# Shaping an antibody interface against a cupin domain

A lone phenylalanine, on a strand just before a proline-rich loop, marked the binding site. The target was a cupin domain-containing protein from the TACK group of archaea, and the binder was an antibody Fv. All structures and effects on binding described here were inferred by computation, not observed in experiments.

Target sequence: MPVINAKEITGYLVPKPAERELKVVLAPQLGNYDKATILLSLIPPGSSTGLHQHGSDEIMYVVSGEGEAIEIVEGKQTVTKIKPGYVIRTTPGIQHEIKNTGSTTLELFCVFIPPLPTAGAVAEAINKAKEYYSTKRQ

Starting design: VH: QVQLVQSGAEVKKPGASVKVSCKASGYDFIYFNIHWVRQAPGQGLEWMGEIRIYDGRTNYNEKFNTRVTMTRDTSTSTVYMELSSLRSEDTAVYYCVLHLQDLPGNAEAYWGQGTTVTVSS VL: DIQLTQSPSFLSASVGDRVTITCSASTSVYLLEWYQQKPGKAPKLLIYTVSKLQSGVPSRFSGSGSGTEFTLTISSLQPEDFATYYCHQNYGMRFTFGQGTKLEIK

Here is the predicted structure of the unmutated complex.
């Protein structure tokens, strides 16, 4: 049974305009968990996830930093300030964005149920995680 | 390469049913949703519904709610769309669609080649 | 459901022309897309998130807009651009399309 130091995992650096680092901790594609994708999202000051949606439920916990959670509800933008200890849940198809409005890295622990598809930034982040595990010695 | 390959053309009489298949390849089938979109001759695109392959959850356009059934077979990487109680207005090309959403990097869409269903009296 | 209305429904233009197609939404839309469809072919994604070009799409295509009003612009029309264009949105994992704009050669 592994205990994983998520901070040591090699992340994928998503390019602008949604610049951030994604570290995939658990995923079916890694062979270490088959019911969810679990990742860290590390958003530098002034950056964001960009507005997006996905077919999975997402639960995010704010580990450190400050920012805003933006959600589209019935065509309206709803903005909520977030800080450590806050939990954000999105359901399938809810358009949302997390912005770093602070001066330090905004760190999010993210759970996706069911697992995210292997596409785009997620595919790259999974490849980075695979490279990390393949080179790791005891 | 992502590919969506659909079953062949169908000719049906009013009141019958049609079941169109869409075989997926080139990606991890169970982690993606598949949409069905149809297009009547000379008309625009009409969304019929979607299926989440991972668990089979469906979300139908209310226009088709009592007549459409979408299913999947994960062992053959195939999605099915069945439309019952066919009418002449159901004459169309039917497409399966994979719409990929990235965590804001790229978006991509892959469409099957289309299946022509002709409903004639 | 969110309704998308395109204007014009038909447009006749010459090679080299600048062409603008509009899409009006019944409520605010944030992740608007544009598709191109040639006769007998499945639609092809051109633009996502209002203004971002899909890989491999020529730079003469551009998208703009916000709120309920959006445009697709072709800056210098080429022979291969004669097609039908659709705006599209997918809030809630539910697709809706504009009725389409057929772009014909003059």
């Amino acid at each position: 049974m592994p205990v994983i130091n998520a901070k040591e995992i090699t992340g994928y650096l998503v390019p602008k305009p949604a610049e951030r680092e994604l570290k995939v901790v658990l995923a079916p594609q890694l062979g270490n968990y088959d019911k969810a994708t679990i990742l860290l999202s590390l958003i530098p000051p002034g950056s964001s996830t960009g507005l997006h949606q996905h077919g999975s439920d997402e639960i995010m916990y704010v580990v450190s930093g400050e920012g805003e959670a933006i959600e589209i509800v019935e065509g309206k933008q709803t903005v909520t300030k977030i800080k450590p200890g806050y939990v954000i849940r999105t359901t399938p198809g809810i358009q949302h964005e997390i912005k770093n409005t602070g001066s330090t890295t905004l760190e999010l622990f993210c759970v996706f149920i069911p697992p995210l598809p292997t596409a785009g930034a997620v595919a790259e982040a999974i490849n980075k995680a695979k490279e990390y595990y393949s080179t790791k010695r005891q | 390469q992502v590919q969506l390959v659909q079953s062949g053309a169908e000719v049906k009489k009013p009141g019958a049913s049609v079941k169109v298949s869409c075989k997926a390849s080139g990606y991890d089938f169970i982690y993606f949703n598949i949409h069905w979109v149809r297009q009547a001759p000379g008309q625009g695109l009409e969304w019929m519904g979607e299926i989440r392959i991972y668990d089979g959850r469906t979300n139908y356009n209310e226009k088709f709610n009592t007549r459409v059934t979408m299913t999947r077979d994960t062992s053959t990487s195939t999605v099915y769309m069945e439309l019952s109680s066919l009418r002449s207005e159901d004459t169309a090309v039917y497409y399966c669609v994979l719409h990929l959403q990235d965590l804001p990097g790229n978006a991509e869409a892959y469409w099957g080649q289309g299946t022509t269903v002709t409903v004639s009296s | 459901d969110i309704q998308l209305t395109q204007s014009p429904s038909f447009l006749s233009a010459s090679v080299g022309d600048r062409v603008t197609i509009t899409c009006s939404a019944s409520t605010s839309v944030y992740l608007l897309e544009w598709y191109q469809q040639k006769p007998g072919k499945a639609p092809k994604l051109l633009i996502y998130t209002v203004s971002k070009l899909q890989s491999g799409v020529p730079s003469r295509f551009s998208g703009s807009g916000s709120g309920t009003e959006f445009t697709l612009t072709i800056s210098s029309l080429q022979p291969e651009d004669f097609a039908t264009y659709y705006c599209h949105q997918n809030y809630g994992m539910r697709f809706t399309f504009g009725q389409g704009t057929k772009l014909e050669i003059k």

Numbering runs sequentially along each chain. Binder residues are marked heavy or light, and all others belong to the target. Each trial was made from, and compared with, the best design so far, called the template.

## Trial 1

Heavy R57→K + heavy P104→L + light L31→D + light Y91→F was predicted to bind far more weakly. In the template, light L31 lay against L51, H52 and Q95, and light Y91 hydrogen-bonded to the I72 backbone, while both heavy residues only grazed the target. Burying a charge and removing a hydroxyl could each have been costly, but the variant could not be placed reliably and neither change was isolated.

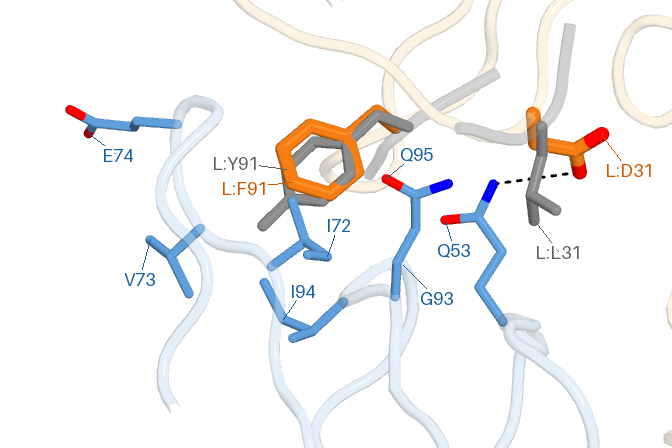
Light Y91→F + light L31→D near target Q53, I72 and Q95, with old side chains gray, new ones orange and target residues blue. Throughout, dashed lines are the polar contacts of just the one model drawn; the description keeps to bonds found in a majority of the models.

## Trial 2

With heavy Y31→V + heavy F32→V + heavy R52→V + heavy D102→M, predicted affinity fell. Heavy V31 touched L116 and P117 but gave up P28 and P115, and the other valines scarcely reached the target. Heavy M102 settled against H54, L116 and P117. Hydrogen bonds to G55, A121 and R20 disappeared, although light N90 gained one to Q53. The short valines probably covered the proline-rich loop less well.

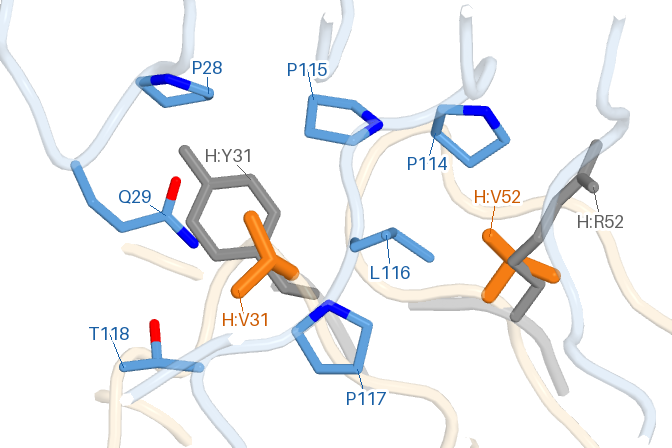
Heavy Y31→V + heavy R52→V beside target P28, P114, P115 and P117.

## Trial 3

Light Y91→Q made a much poorer predicted binder. Besides its hydrogen bond, the tyrosine had rested against I72 and Q95. No dependable pose emerged with glutamine, which suggested that a flexible polar side chain could not replace the ring and its hydroxyl.

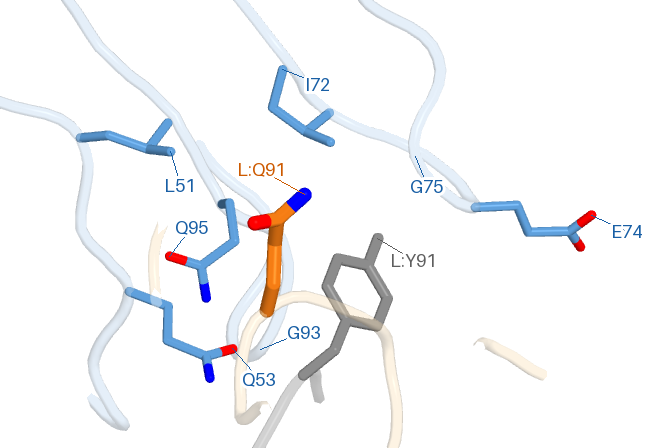
Light Y91→Q among target L51, I72 and Q95.

## Trial 4

Light Y91→H was far inferior by the score. Histidine kept an aromatic ring and could donate a hydrogen bond, but it may have been too short to reach the I72 backbone as tyrosine had. The modelled complex was too uncertain to confirm this.

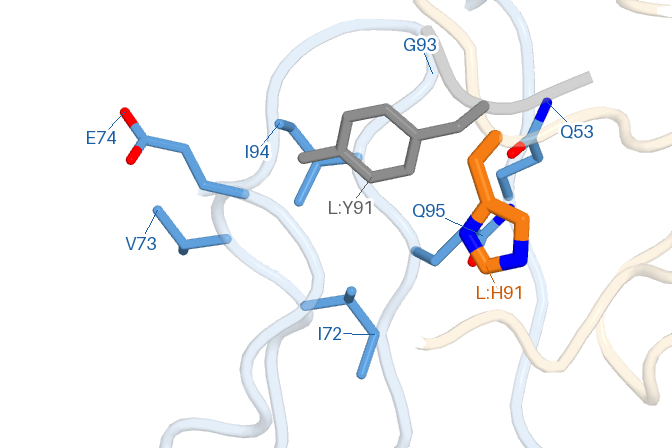
Light Y91→H, laid onto the template's pose, near target I72, V73 and Q95.

## Trial 5

Predicted affinity fell sharply with heavy P104→R. The proline, in CDR-H3, had only brushed V14, A18, R20, T49 and G50. The variant had no trustworthy pose, but a long, positive side chain plausibly met crowding there, or repulsion from R20.

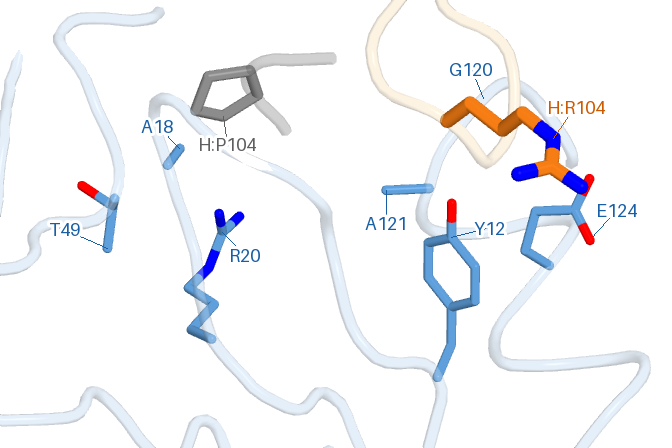
Heavy P104→R, laid onto the template's pose, near target A18, R20 and A121.

## Trial 6

The light Y30→I variant was predicted to bind much more weakly. This CDR-L1 tyrosine had lain across L51 and I72 and hydrogen-bonded to the G75 backbone. Isoleucine offered hydrophobic surface without the reach or the hydroxyl, a likely reason that no convincing complex was found.

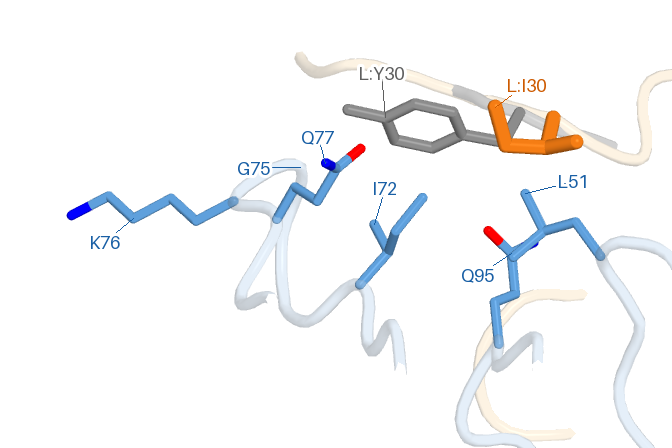
Light Y30→I beside target L51, I72 and G75.

## Trial 7

Heavy L103→I + light N90→R + light G92→S + light M93→W gave a far poorer predicted binder. Heavy L103 had nestled among F112, L116 and V122, its backbone bonded to R20, whereas the β-branched isoleucine merely skimmed A121. Light W93 lost the methionine's contacts with G55 and G93. Light R90 and light S92 still made backbone hydrogen bonds, but light Y91 shifted toward V73 and E74, and light Y30 lost its bond to G75. The damage appeared to be spread over both chains.

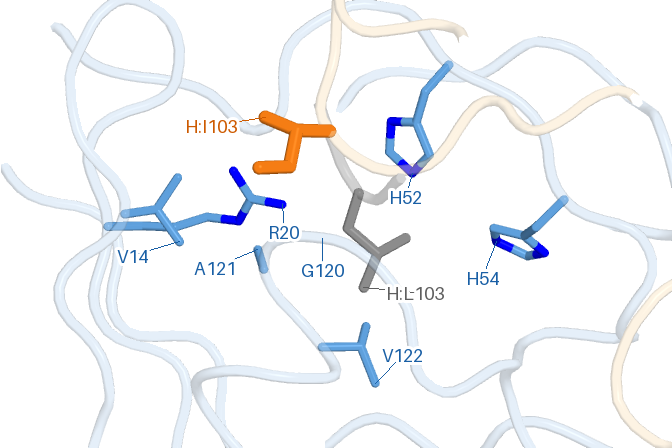
Heavy L103→I near target R20, A121 and V122.

## Trial 8

Heavy D102→L + light Y30→E + light L31→F + light N90→Q brought a large fall in predicted affinity. The original residues had supplied hydrogen bonds to A121, G75 and Q53, along with packing around L51. Glutamate seemed ill suited to the nonpolar L51 and I72, but without a reliable pose the cause stayed open.

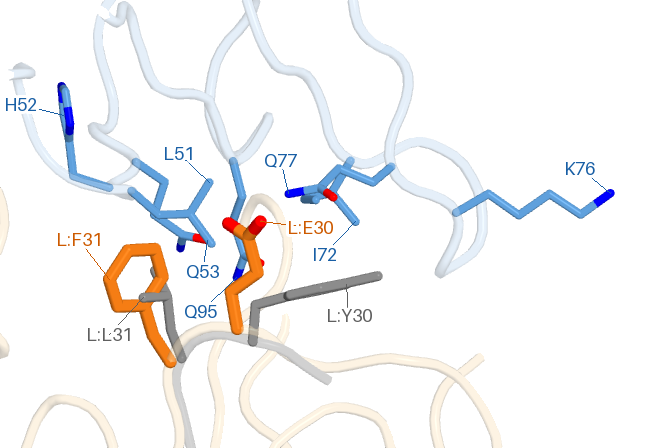
Light Y30→E + light L31→F, laid onto the template's pose, near target L51, H52 and I72.

## Trial 9

Heavy F32→T + heavy Y54→K + heavy P104→Y + light L31→Y proved greatly inferior by the score. Heavy F32 had covered P117 and A119, while heavy Y54 had covered P114 and P115 and bonded to the D34 backbone. Aromatic faces suit proline rings, so their removal may have hurt, as may the added bulk at the other positions. The new contacts could not be established.

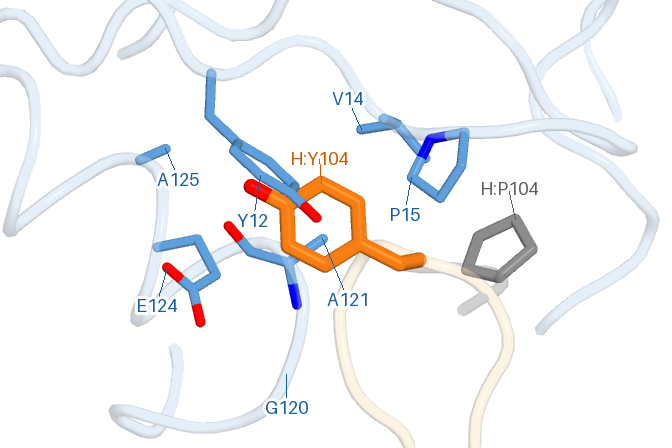
Heavy P104→Y, laid onto the template's pose, near target Y12, V14 and A121.

## Trial 10

With heavy I30→K, predicted affinity was essentially unchanged, and the template was retained. Neither side chain engaged the target steadily, which probably explained the tolerance. Nearby heavy D28 gained contacts with Q29 and T118, to no evident benefit.

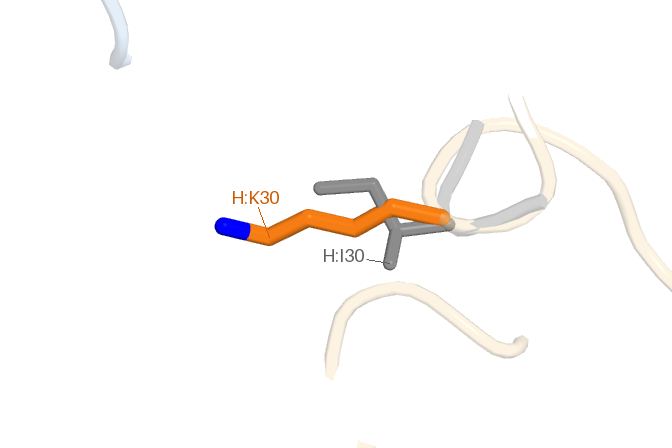
Heavy I30→K, with no target residue close enough to be drawn.

## Trial 11

Heavy D28→E + heavy L103→P + heavy P104→F + light G92→L was predicted to bind far more weakly. Heavy D28, heavy L103 and light G92 had been hydrogen-bonded to T118, R20 and G93, respectively. Proline restricts the backbone and lacks leucine's reach, so it may have disturbed CDR-H3, although no credible pose was available to check this.

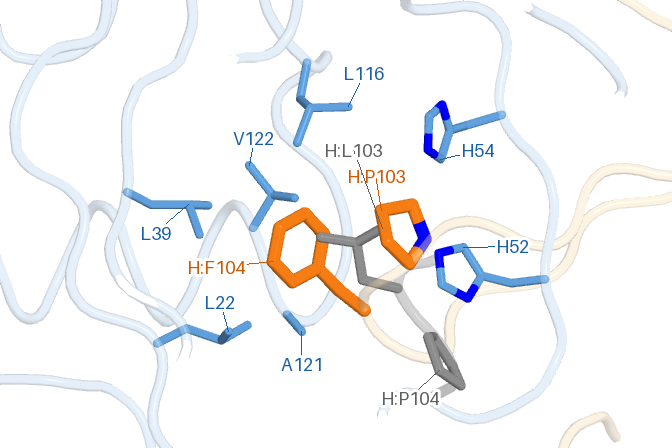
Heavy L103→P + heavy P104→F near target L22, L116 and V122.

## Trial 12

Predicted affinity fell steeply with light Y91→W. Tryptophan offered ample aromatic surface, yet the variant found no well-defined position. Together with the glutamine and histidine results, this implied that the site by I72 and Q95 favored tyrosine's particular shape and hydroxyl placement.

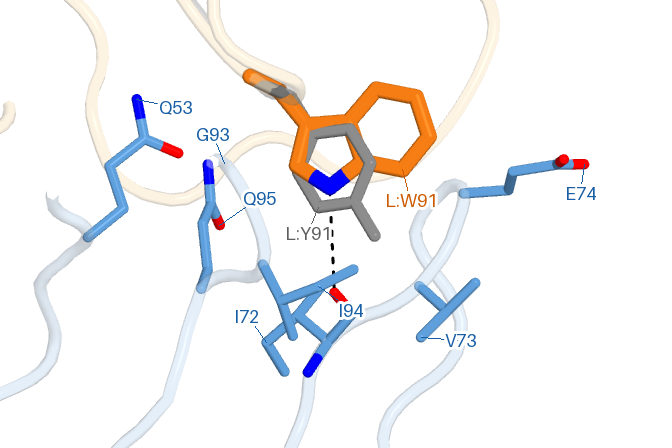
Light Y91→W beside target I72, I94 and Q95.

## Trial 13

Heavy F32→I + heavy Y54→M + heavy P104→W + light Y30→I produced a much poorer predicted binder. Aromatic rings that had met the proline-rich loop, L51 and I72 were removed, a bulky one entered CDR-H3, and the pose became uncertain. Light Y30→I had been very damaging alone and could have sufficed.

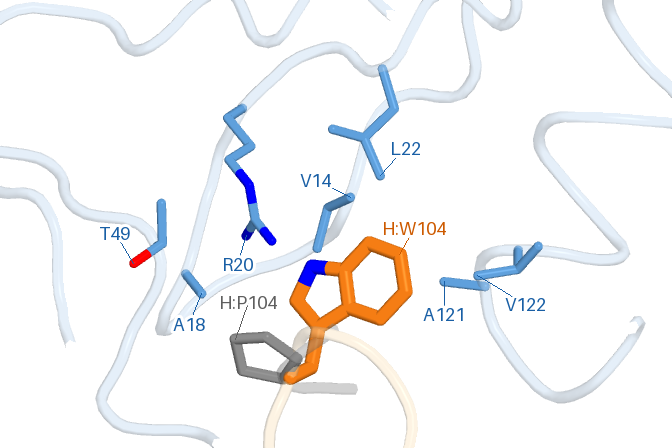
Heavy P104→W among target V14, R20 and A121.

## Trial 14

Heavy P104→S was predicted to bind more tightly, and this variant became the template. Like proline, serine made only glancing contacts, now with V14, A18 and A121, so the contacts did not explain the gain. A small, less constrained residue may have let the loop relax without the crowding suspected for larger ones.

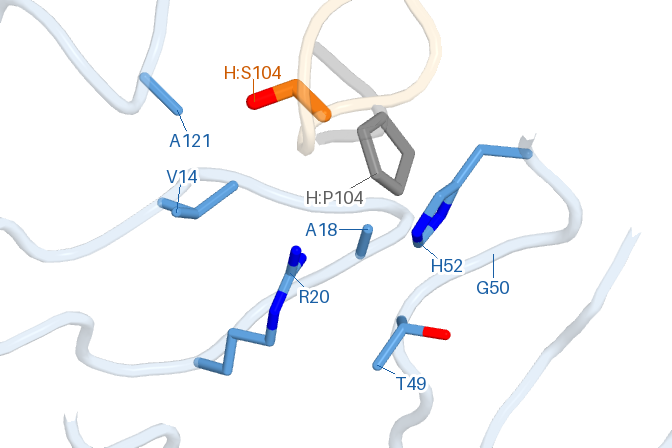
Heavy P104→S among target V14, A18, R20 and A121.

## Trial 15

Heavy Y31→R + heavy L103→F + light S28→A + light Y91→N was far inferior to the new template by the score. The antibody adopted a different pose. Heavy R31 left the tyrosine's patch at P28, P115 and P117 for a hydrogen bond to G55 and a salt bridge with D57, while heavy F103 still met F112, L116 and V122. Light A28 lost G75, and light N91 hardly reached L51 and I72. The new contacts apparently did not repay the losses.

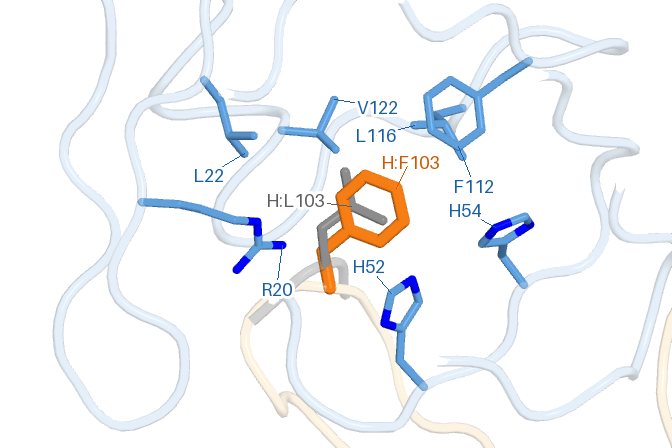
Heavy L103→F near target H52, H54, F112 and L116.

## Trial 16

With heavy N33→H + heavy N106→R + light N90→M + light F95→L, predicted affinity rose, and all four mutations joined heavy S104 in the template. Heavy H33 pressed against G55, which the asparagine had only brushed. Light M90 kept the backbone bond to Q53, added one to Q95 and lay against Q53. Heavy 106 and light 95 had no lasting target contact before or after.

Elsewhere, heavy D28 gained contacts with P117 and T118, while heavy F32 lost A119 and heavy R52 lost its bond to G55. A closer fit along Q53 and G55 was a plausible cause, but no single mutation could be credited.

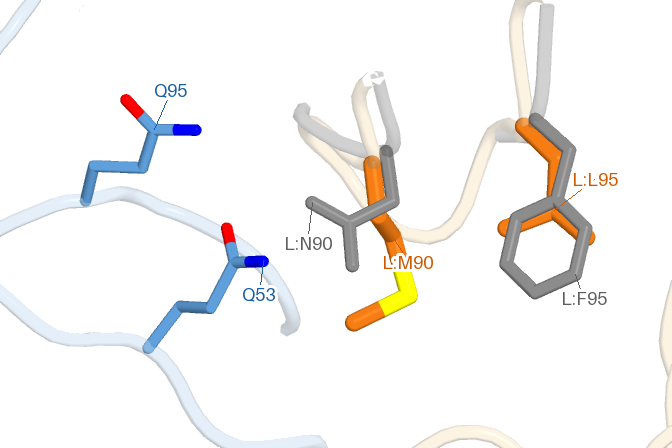
Light N90→M + light F95→L with target Q53 and Q95.

## Trial 17

Light G92→S was about equal to the template by the score and was not carried forward. Serine preserved the backbone-to-backbone hydrogen bond with G93, which suggested that a small side chain fitted here but added little.

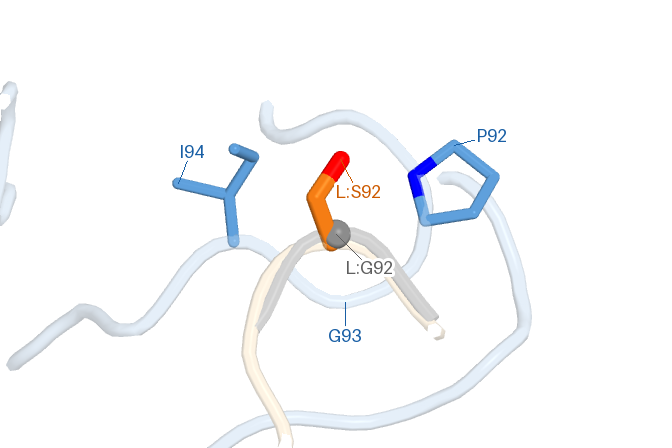
Light G92→S beside target P92, G93 and I94.

## The final design

The best design came from trial 16 and was predicted to bind far more tightly than the starting antibody. It carried heavy N33→H + heavy P104→S + heavy N106→R + light N90→M + light F95→L.

Final sequence: VH: QVQLVQSGAEVKKPGASVKVSCKASGYDFIYFHIHWVRQAPGQGLEWMGEIRIYDGRTNYNEKFNTRVTMTRDTSTSTVYMELSSLRSEDTAVYYCVLHLQDLSGRAEAYWGQGTTVTVSS VL: DIQLTQSPSFLSASVGDRVTITCSASTSVYLLEWYQQKPGKAPKLLIYTVSKLQSGVPSRFSGSGSGTEFTLTISSLQPEDFATYYCHQMYGMRLTFGQGTKLEIK

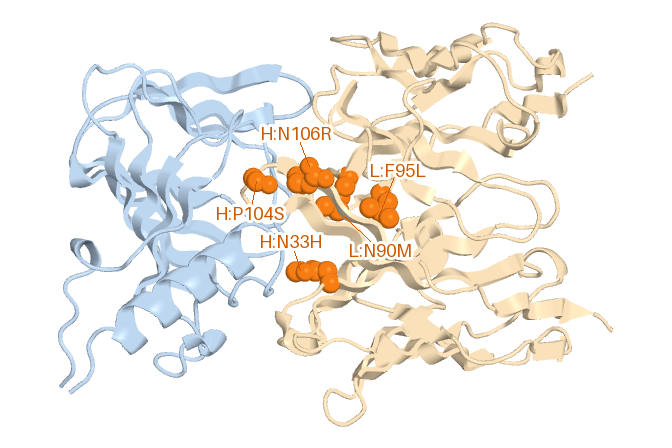
The whole final complex, with the target pale blue, the binder pale orange and side chains that differ from the start as orange spheres.

## What the predictions favored

The clearest preference was for tyrosine at light 30 and light 91, each pairing packing around I72 with a hydrogen bond to the target backbone. Every replacement tested alone at these positions sharply lowered predicted affinity. At heavy 104 the predictions favored a small serine and disfavored arginine. Other large residues there appeared only in combinations, all of which fared badly.

Evidence from grouped mutations was less direct. It favored leucine at heavy 103, in the hydrophobic patch of L22, F112, L116 and V122, and leucine at light 31 against L51. It also supported aromatic residues at heavy 31, 32 and 54 along the proline-rich loop, histidine at heavy 33, and methionine at light 90 and 93. Light 92 accepted either glycine or serine. Overall, the predictions favored keeping these rings and nonpolar contacts, and avoiding short or charged replacements for them, or added bulk at heavy 104.